# Shaping an Antibody Fv Against an XRE Family Regulator

A protein surface that mixes acidic, basic and nonpolar side chains poses a problem of placement. A binder must cover the nonpolar patches while supplying a partner for each polar group it takes away from water. Here that surface lies on the helices and loops of an XRE family transcriptional regulator from Caballeronia.

Target sequence: MLSGCHAGGYSVMVTSTVHRAFEPGKLCHPGRLLSEFVLPQLGLSVSQAARDLGVSRQTLHRIFDESAAVTPVMAMRLEALCGIPAMFWLRLQCAHDLGDARTSLTDVLPLIPKYRLSRMAMRQLRAIDGH

Starting Fv: VH: QVQLVQSGAEVRKPGASVKVSCKASGDTFSKNPMSWVRQAPGQGLEWMGSILPEFGLPAYAQKFQGRVTITADESTSTAYMELSSLRSEDTAIYYCARGLKGSRSLGSWGKGTLVTVSS VL: DIQMTQSPSTLSASIGDRVTITCRASEGIDNYLAWYQQKPGKAPKLLIYKISKLESGAPSRFSGSGSGTDFTLTISSLQPDDFATYYCQQGYDSPLTFGGGTKLEIK

This is the structural model for those sequences.
Amino acid sequence: MLSGCHAGGYSVMVTSTVHRAFEPGKLCHPGRLLSEFVLPQLGLSVSQAARDLGVSRQTLHRIFDESAAVTPVMAMRLEALCGIPAMFWLRLQCAHDLGDARTSLTDVLPLIPKYRLSRMAMRQLRAIDGH
Amino acid sequence: QVQLVQSGAEVRKPGASVKVSCKASGDTFSKNPMSWVRQAPGQGLEWMGSILPEFGLPAYAQKFQGRVTITADESTSTAYMELSSLRSEDTAIYYCARGLKGSRSLGSWGKGTLVTVSS
Amino acid sequence: DIQMTQSPSTLSASIGDRVTITCRASEGIDNYLAWYQQKPGKAPKLLIYKISKLESGAPSRFSGSGSGTDFTLTISSLQPDDFATYYCQQGYDSPLTFGGGTKLEIK
């Protein structure tokens, strides 16, 4: 199966990619996906995409070079532009940011004391995530 | 230090296909794009396409549309470029090159794979 | 597609000379400009990215400048090891495109 690069097939690709993309530290920044795949597949230049999204070219390039995040506002603009859900963009951004945070906190995290929730409390929280 | 090891030289007849491999080491294979650039004898550099290995999502230059297939295998840290319906003008050195984070500059290059297409 | 025009196509210079090579983009490419050195029989090697950032291991006699559409690679004091062909490349938009090259010959 092709990885769903066509506009008509993006829904299936988005679903599969979202599941894989949620692993922290193993995912490209969503800006890289936008510049390397999404815009080329749509046949949109950076200049045209910026005009259509209502942002500056500089704003887009900051996202492409990973110096700016895909914010919720930008994710909504991207959903309007190309139909890729805002939550897809935000989940990718979150996964990338968690990977960076893990790296930057390597020496700090072991120093934080652990406290344990009860087994029941943990089960209740996990039930929220499972729906 | 990033290192890219390419497969050896190939000779093909017109109409055949060729598949060139590029094994990467020294960085996280899945996080950075891999590009393919070719250079015909005595000519300049021509970008053919790239892939995001983590997703297996390629992009191609329009000139090669329909003839090039770029893939990646995360388990072996290897990218592949296959060019079909070969013509004599496809005789060139084919390079793989590693994209830098945050830019589309090509920071590390393989040694190149000579592909010769002759009757 | 963004066209990259390099000049001159061939340049002859003496050891110790200050050498400049120019590159012009067909539209604004912000700072997404790189320079590569390629010696005969070898792969290209990144020298400069983002207009002026020197790649690790590149000699400090190489520098880059420019903005918008007009860019320059400068070698402050030409050395024998600098005999090569130089390419500019834009990374602003797909497809990635290269200049036609400047062959630097040392006399």

All structures and binding outcomes here are computed, not measured. Each design is built on, and compared with, the best so far, called the template. Numbering runs sequentially along each chain rather than by an antibody convention. Binder residues carry VH or VL, and unprefixed residues belong to the target.

## 1. VH Pro33Lys and VH Gly56Asn

Judged against the template, this design's predicted hold on the target is far looser. VH Pro33, in CDR-H1, rests against Arg32 and Glu36, while VH Gly56 makes no stable contact. The variant has no reliably modelled orientation, so contacts cannot explain the loss. Both mutations are discarded.

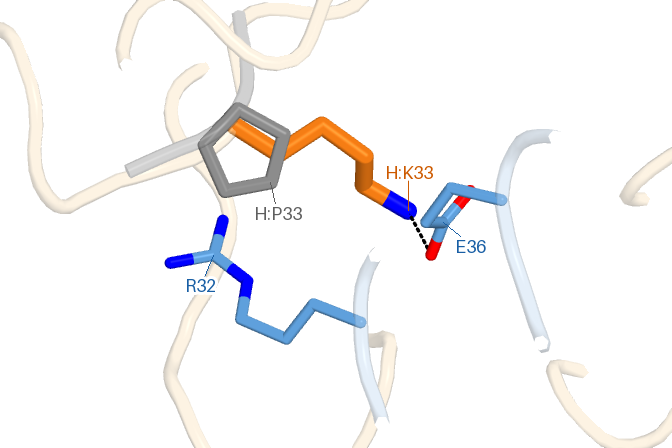
VH Pro33Lys near Arg32 and Glu36, with the old side chain gray, the new one orange and target residues blue. In every panel, a dashed line is a polar contact in that particular model; some don't hold up in repeat predictions, and the text doesn't count them.

## 2. VL Ile51Ala

With VL Ile51Ala, predicted binding strength seems higher than the template's. Neither side chain at this CDR-L2 position keeps contact with the target. Elsewhere, VH Lys31 reaches Lys26, VH Phe55 leaves Thr17, and VL Tyr32 loses its hydrogen bond to His61. These shifts do not clearly explain the gain, which may be indirect. This design becomes the template.

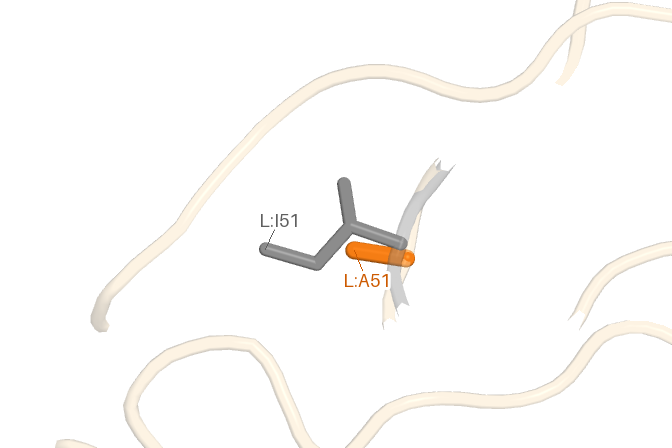
VL Ile51Ala, with no target residue near enough to draw.

## 3. VH Leu52Gly and VH Arg104Gln

Given these mutations, the model expects greatly diminished binding. In the template, VH Leu52 lies against Arg32, Leu33 and Glu36, and VH Arg104 forms a salt bridge with Glu36. The variant cannot be placed with confidence. Removing a nonpolar side chain and a complementary charge plausibly undermines this region, but their effects cannot be separated. The template stands.

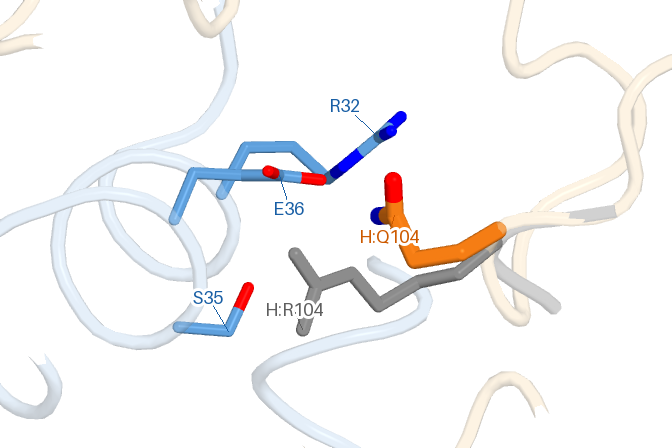
VH Arg104Gln, laid onto the earlier design's pose, with Arg32, Ser35 and Glu36.

## 4. VH Pro33Ile and VL Leu96Ile

This design's predicted affinity decreases. VH Ile33 touches Arg32 and Glu36 just as proline does, and VL position 96 has no lasting contact either way. VH Arg104 gains a hydrogen bond to the Ser35 backbone, but contacts with Arg20, Lys26 and Leu33 are lost elsewhere in VH. The cost may lie in that rearrangement. Neither mutation is kept.

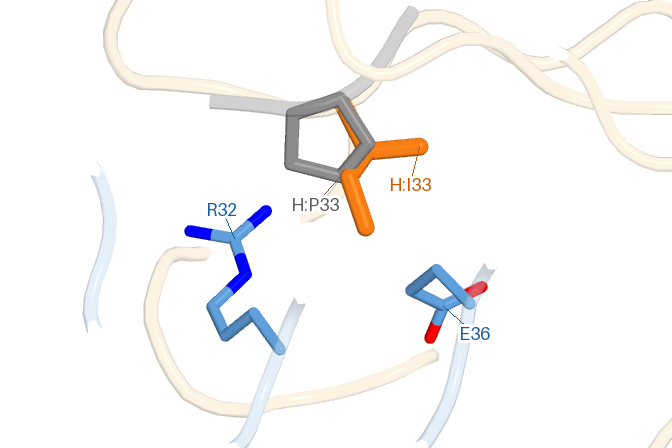
VH Pro33Ile beside Arg32 and Glu36.

## 5. VH Asn32Tyr and VH Gly102Leu

For this pair, computed affinity worsens. VH Asn32 grazes Arg32, whereas tyrosine makes no persistent contact. In CDR-H3, VH Leu102 presses against Asp65, which glycine only brushes. Leucine offers a carboxylate no polar partner and restricts the loop more than glycine does, so the added contact may be unfavorable. The template is unchanged.

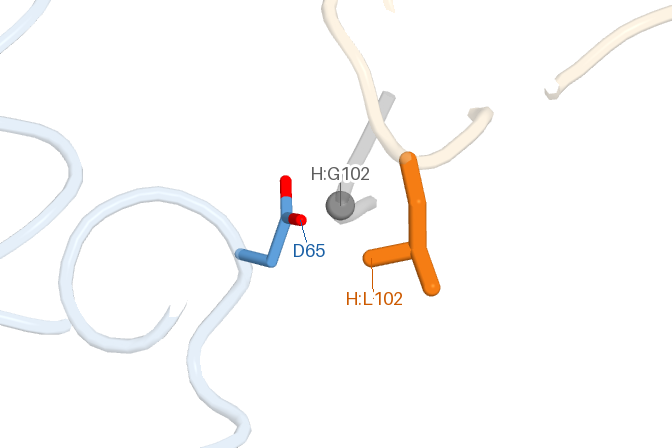
VH Gly102Leu next to Asp65.

## 6. VH Leu57Pro and VL Tyr32Gln

Predicted binding drops with these mutations. VH Pro57 retains leucine's contact with Phe37 and adds Gly9 and Met13. VL Gln32 still touches His61 but lacks tyrosine's hydrogen bond to Asp65. Meanwhile, VH Glu54 trades hydrogen bonds to Arg20 and Cys28 for a salt bridge with Arg20. Proline may reshape CDR-H2, or the lost bond to Asp65 may matter. Both mutations are set aside.

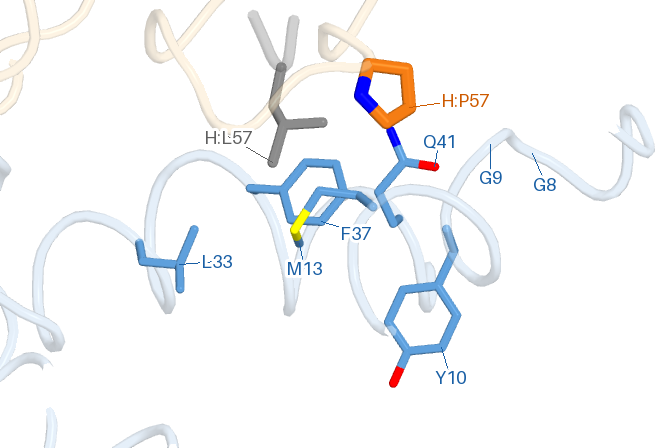
VH Leu57Pro among target residues including Gly9, Met13 and Phe37.

## 7. VH Glu54Val and VL Tyr92Glu

Against the template, this design's modelled hold is firmer. VH Glu54 lies along Lys26 and Leu27, with hydrogen bonds involving Arg20 and Cys28; valine simply nestles against Cys28. In CDR-L3, VL Tyr92 contacts His61, whereas glutamate hydrogen-bonds to His61, touches Val46 and forms a salt bridge with Arg57. The VL Gly28 backbone also bonds to Arg57.

Each new side chain appears suited to its surroundings, one nonpolar and the other basic, though neither can be credited alone. Both enter the template.

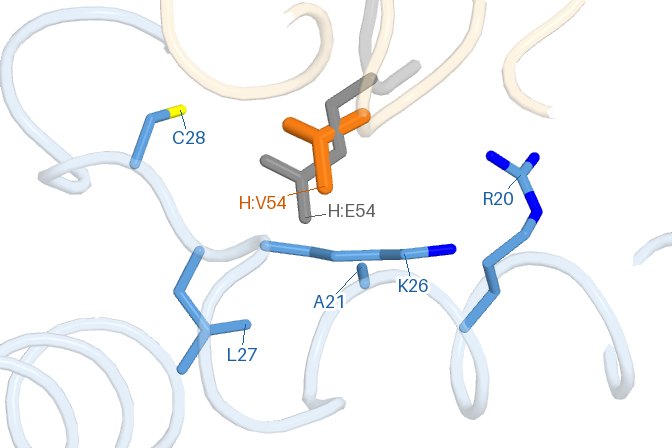
VH Glu54Val with Arg20, Lys26, Leu27 and Cys28.

## 8. VH Ser50Tyr and VH Phe55Tyr

Predicted binding strength seems lower here than for the template. VH Tyr50 hydrogen-bonds to Glu36, which serine scarcely reaches. VH Tyr55 keeps phenylalanine's contacts with Cys28 and Leu33, exchanges Leu92 for Ala21, and bonds to the Cys28 backbone. VL Gly28 loses its bond to Arg57. The new hydrogen bonds may not repay the cost of removing hydroxyl groups from water. The template stays.

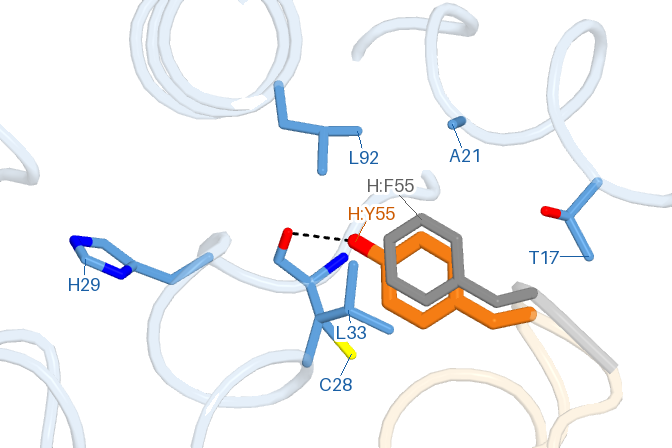
VH Phe55Tyr among Ala21, Cys28, Leu33 and Leu92.

## 9. VL Glu92Val and VL Asp93His

The model expects sharply diminished binding from this pair. VL Val92 still touches Val46 but cannot reproduce glutamate's salt bridge with Arg57 or its hydrogen bond to His61. VL His93 stays against Ser45 but loses aspartate's bond to the Val46 backbone. Stripping these polar interactions from CDR-L3 is the likely cause. Neither mutation is retained.

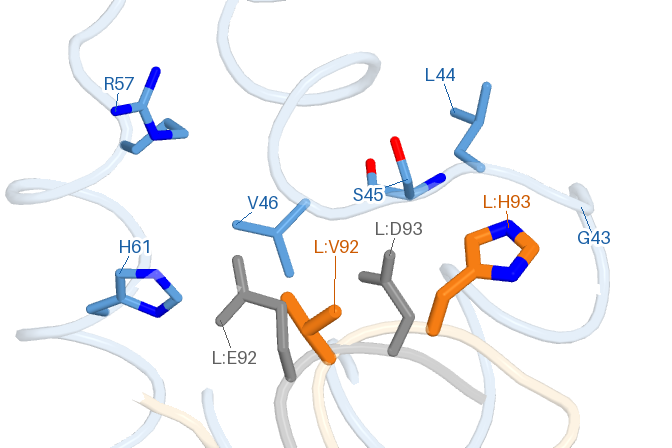
VL Glu92Val and VL Asp93His facing Ser45, Val46, Arg57 and His61.

## 10. VH Phe55Val and VH Gly102Asp

The computed affinity of this design decreases. The ring of VH Phe55 spans Cys28, Leu33 and Leu92, while the shorter valine only skims Leu33. VH Asp102, like glycine, makes marginal contact with Asp65, but brings a negative charge toward it. Lost nonpolar packing and charge repulsion could both contribute. The template remains.

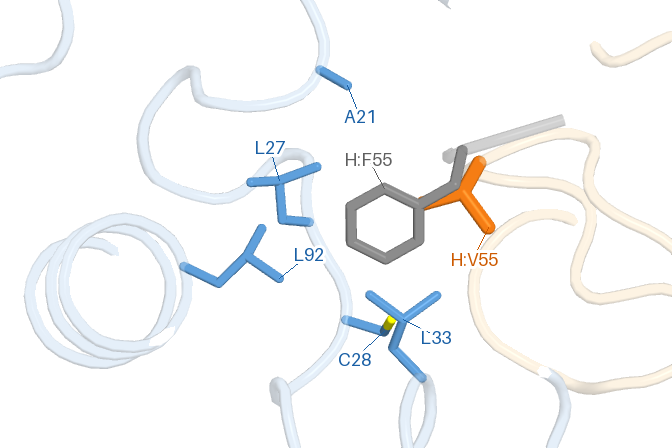
VH Phe55Val near Cys28, Leu33 and Leu92.

## 11. VH Pro33Val and VL Ser94Tyr

With these mutations, predicted affinity improves. VH Val33 keeps proline's contact with Glu36 and gives up Arg32, which VH Lys101 now touches. VL Ser94 reaches only Pro40, whereas tyrosine lies against both Pro40 and Glu36 and hydrogen-bonds to the latter. A ring tipped with a hydroxyl seems well matched to a proline beside a carboxylate, although valine's share is unknown. Both mutations carry forward.

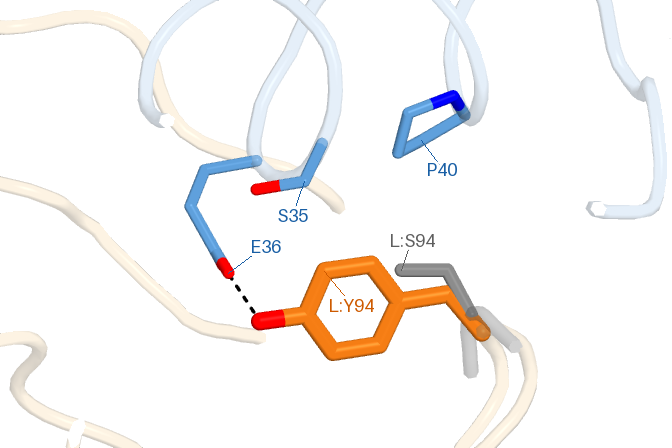
VL Ser94Tyr with Ser35, Glu36 and Pro40.

## 12. VH Ala59Ile and VL Tyr32Arg

Modelled binding rises with this pair. VH Ala59 touches Pro40, and the larger isoleucine extends to Phe37 as well, plausibly covering more nonpolar surface. VL Arg32 preserves tyrosine's packing and hydrogen bond with His61 but sits close to the similarly charged Arg57. Neighboring binder carboxylates may temper that repulsion; whether the arginine helps or is merely tolerated is unresolved. This design becomes the template.

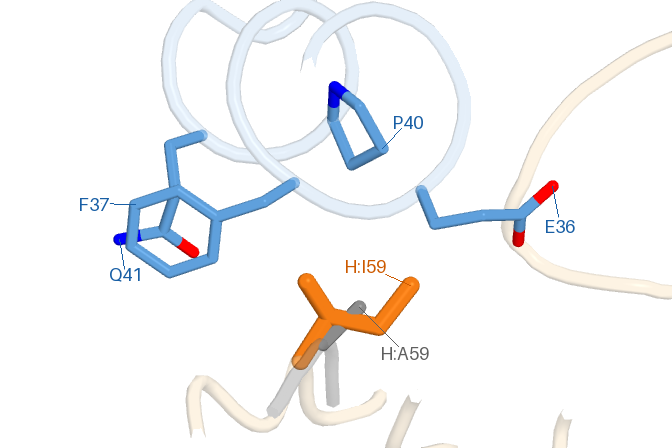
VH Ala59Ile beside Phe37 and Pro40.

## 13. VH Lys101Arg and VL Glu92Tyr

Judged against the template, this design's predicted hold is much looser. VH Lys101 lies against Arg32, Asp65 and Glu66; arginine forms a salt bridge with Glu66 but brings its charge near Arg32. VL Tyr92 touches Val46 and His61 and hydrogen-bonds to Arg57, yet glutamate's salt bridge to Arg57 disappears, as does that of VL Asp30. As in design 9, leaving Arg57 without an acidic partner probably hurts. Both mutations are dropped.

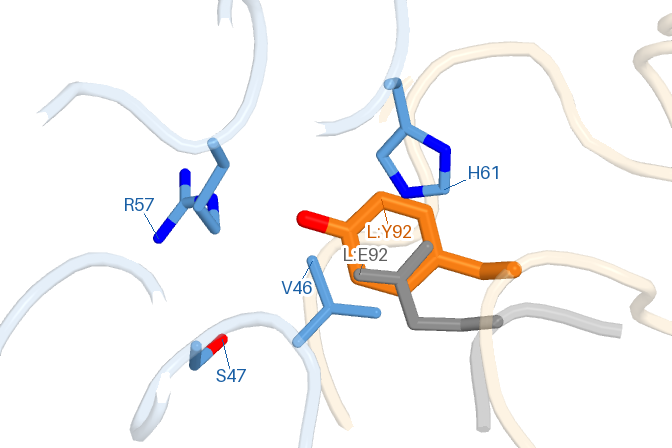
VL Glu92Tyr with Val46, Arg57 and His61.

## 14. VH Val33Lys and VL Asp93Gln

Predicted binding strength seems far below the template's. VH Lys33 turns valine's packing against Glu36 into a salt bridge, but VL Gln93, while still touching Ser45, loses the hydrogen bond to the Val46 backbone. Each change echoes an earlier large loss: VH Lys33 appears in design 1, and the same bond breaks in design 9. Either could be responsible, and neither is kept.

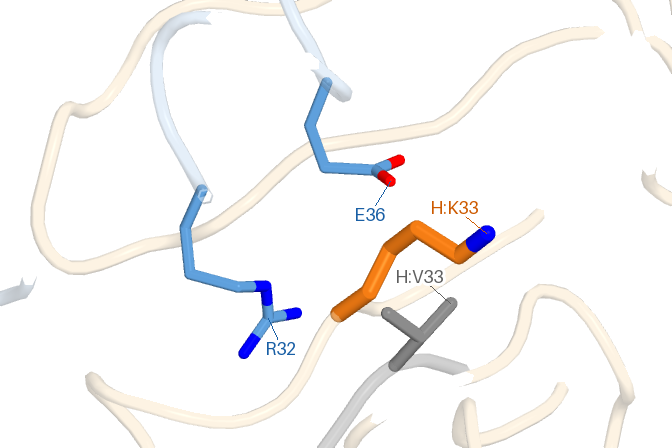
VH Val33Lys near Arg32 and Glu36.

## 15. VH Lys31Arg and VL Tyr94Gly

Given this pair, the model expects diminished binding. VH Lys31 touches Cys28 and bonds to the Gly25 backbone. Arginine reaches further, lying along Lys26 to Cys28, hydrogen-bonding to Leu27 and His96, and pairing with Asp100. VL Gly94, however, loses tyrosine's grip on Glu36 and hardly meets Pro40. That loss, together with lost contacts at VH Val54 and VH Lys101, may outweigh the gains. The template is retained.

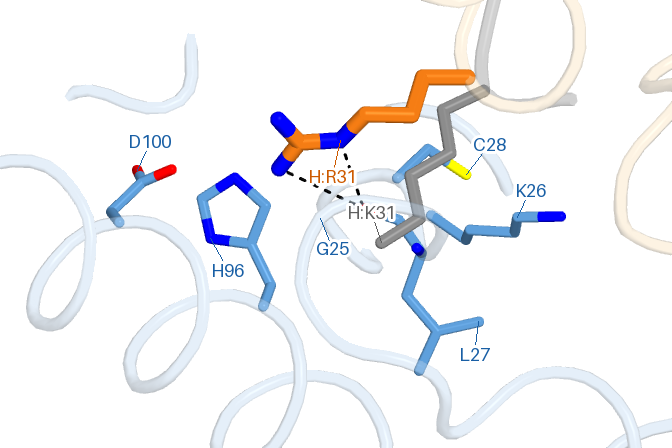
VH Lys31Arg, with the old binder laid onto the new pose, near Gly25 to Cys28, His96 and Asp100.

## 16. VH Val54Ile and VH Ser105Asp

The predicted affinity of this design decreases. VH Ile54 touches Leu27 and Cys28 just as valine does, and VH position 105 makes no sustained contact before or after. VH Lys31 shifts from Gly25 and Cys28 toward Leu27 and Arg32, and VH Phe55 leaves Leu27. The contacts offer no clear cause. Neither mutation is adopted.

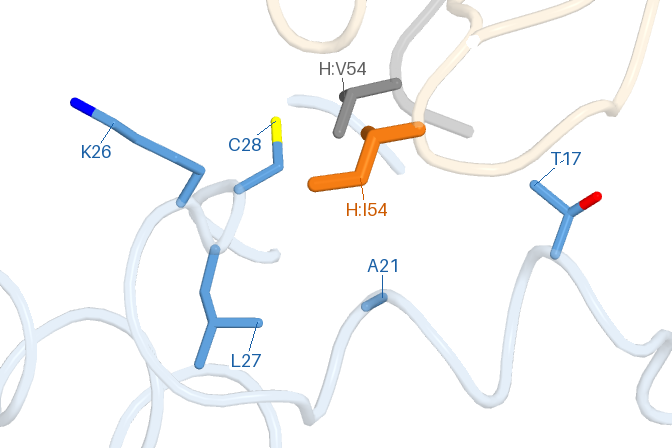
VH Val54Ile beside Leu27 and Cys28.

## What the Target Asks of a Binder

Design 12 is the best overall, with a confidently modelled interface and predicted binding far stronger than at the start. It carries VH Pro33Val, VH Glu54Val, VH Ala59Ile, VL Tyr32Arg, VL Ile51Ala, VL Tyr92Glu and VL Ser94Tyr.

Final sequence: VH: QVQLVQSGAEVRKPGASVKVSCKASGDTFSKNVMSWVRQAPGQGLEWMGSILPVFGLPIYAQKFQGRVTITADESTSTAYMELSSLRSEDTAIYYCARGLKGSRSLGSWGKGTLVTVSS VL: DIQMTQSPSTLSASIGDRVTITCRASEGIDNRLAWYQQKPGKAPKLLIYKASKLESGAPSRFSGSGSGTDFTLTISSLQPDDFATYYCQQGEDYPLTFGGGTKLEIK

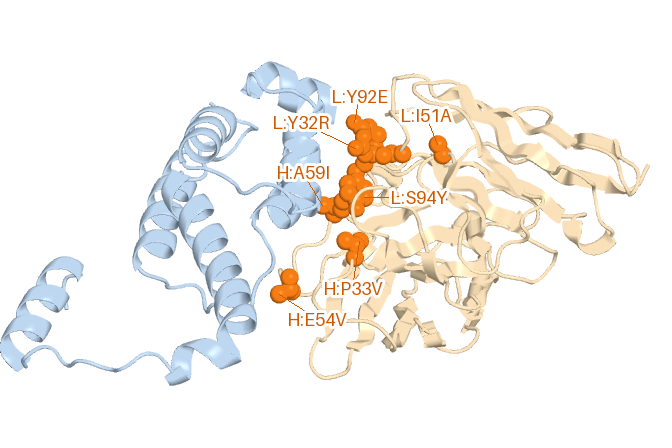
The whole final complex, target pale blue and binder pale orange, with side chains that differ from the start as orange spheres.

Because most mutations come in pairs, the lessons for single positions are inferences. The predictions favor a nonpolar CDR-H2: VH Leu52 against Arg32, VH Val54 and VH Phe55 over the patch formed by Leu27, Cys28, Leu33 and Leu92, and VH Leu57 and VH Ile59 over Phe37 and Pro40. Around Glu36, they favor a positive charge from VH Arg104, a hydrogen-bonding ring from VL Tyr94 and a compact VH Val33.

On the VL side, they favor carboxylates: VL Glu92 and VL Asp30 for Arg57, and VL Asp93 for the Val46 backbone. The small VL Ala51 is also preferred, despite making no direct contact.

The predictions argue against removing the acids at VL 92 and 93, shrinking VH Leu52, VH Phe55 or VL Tyr94, placing lysine at VH 33, and putting leucine or aspartate at VH 102, near Asp65. Extra contacts alone are a poor guide; the favored designs cover the nonpolar patches while keeping Glu36 and Arg57 paired.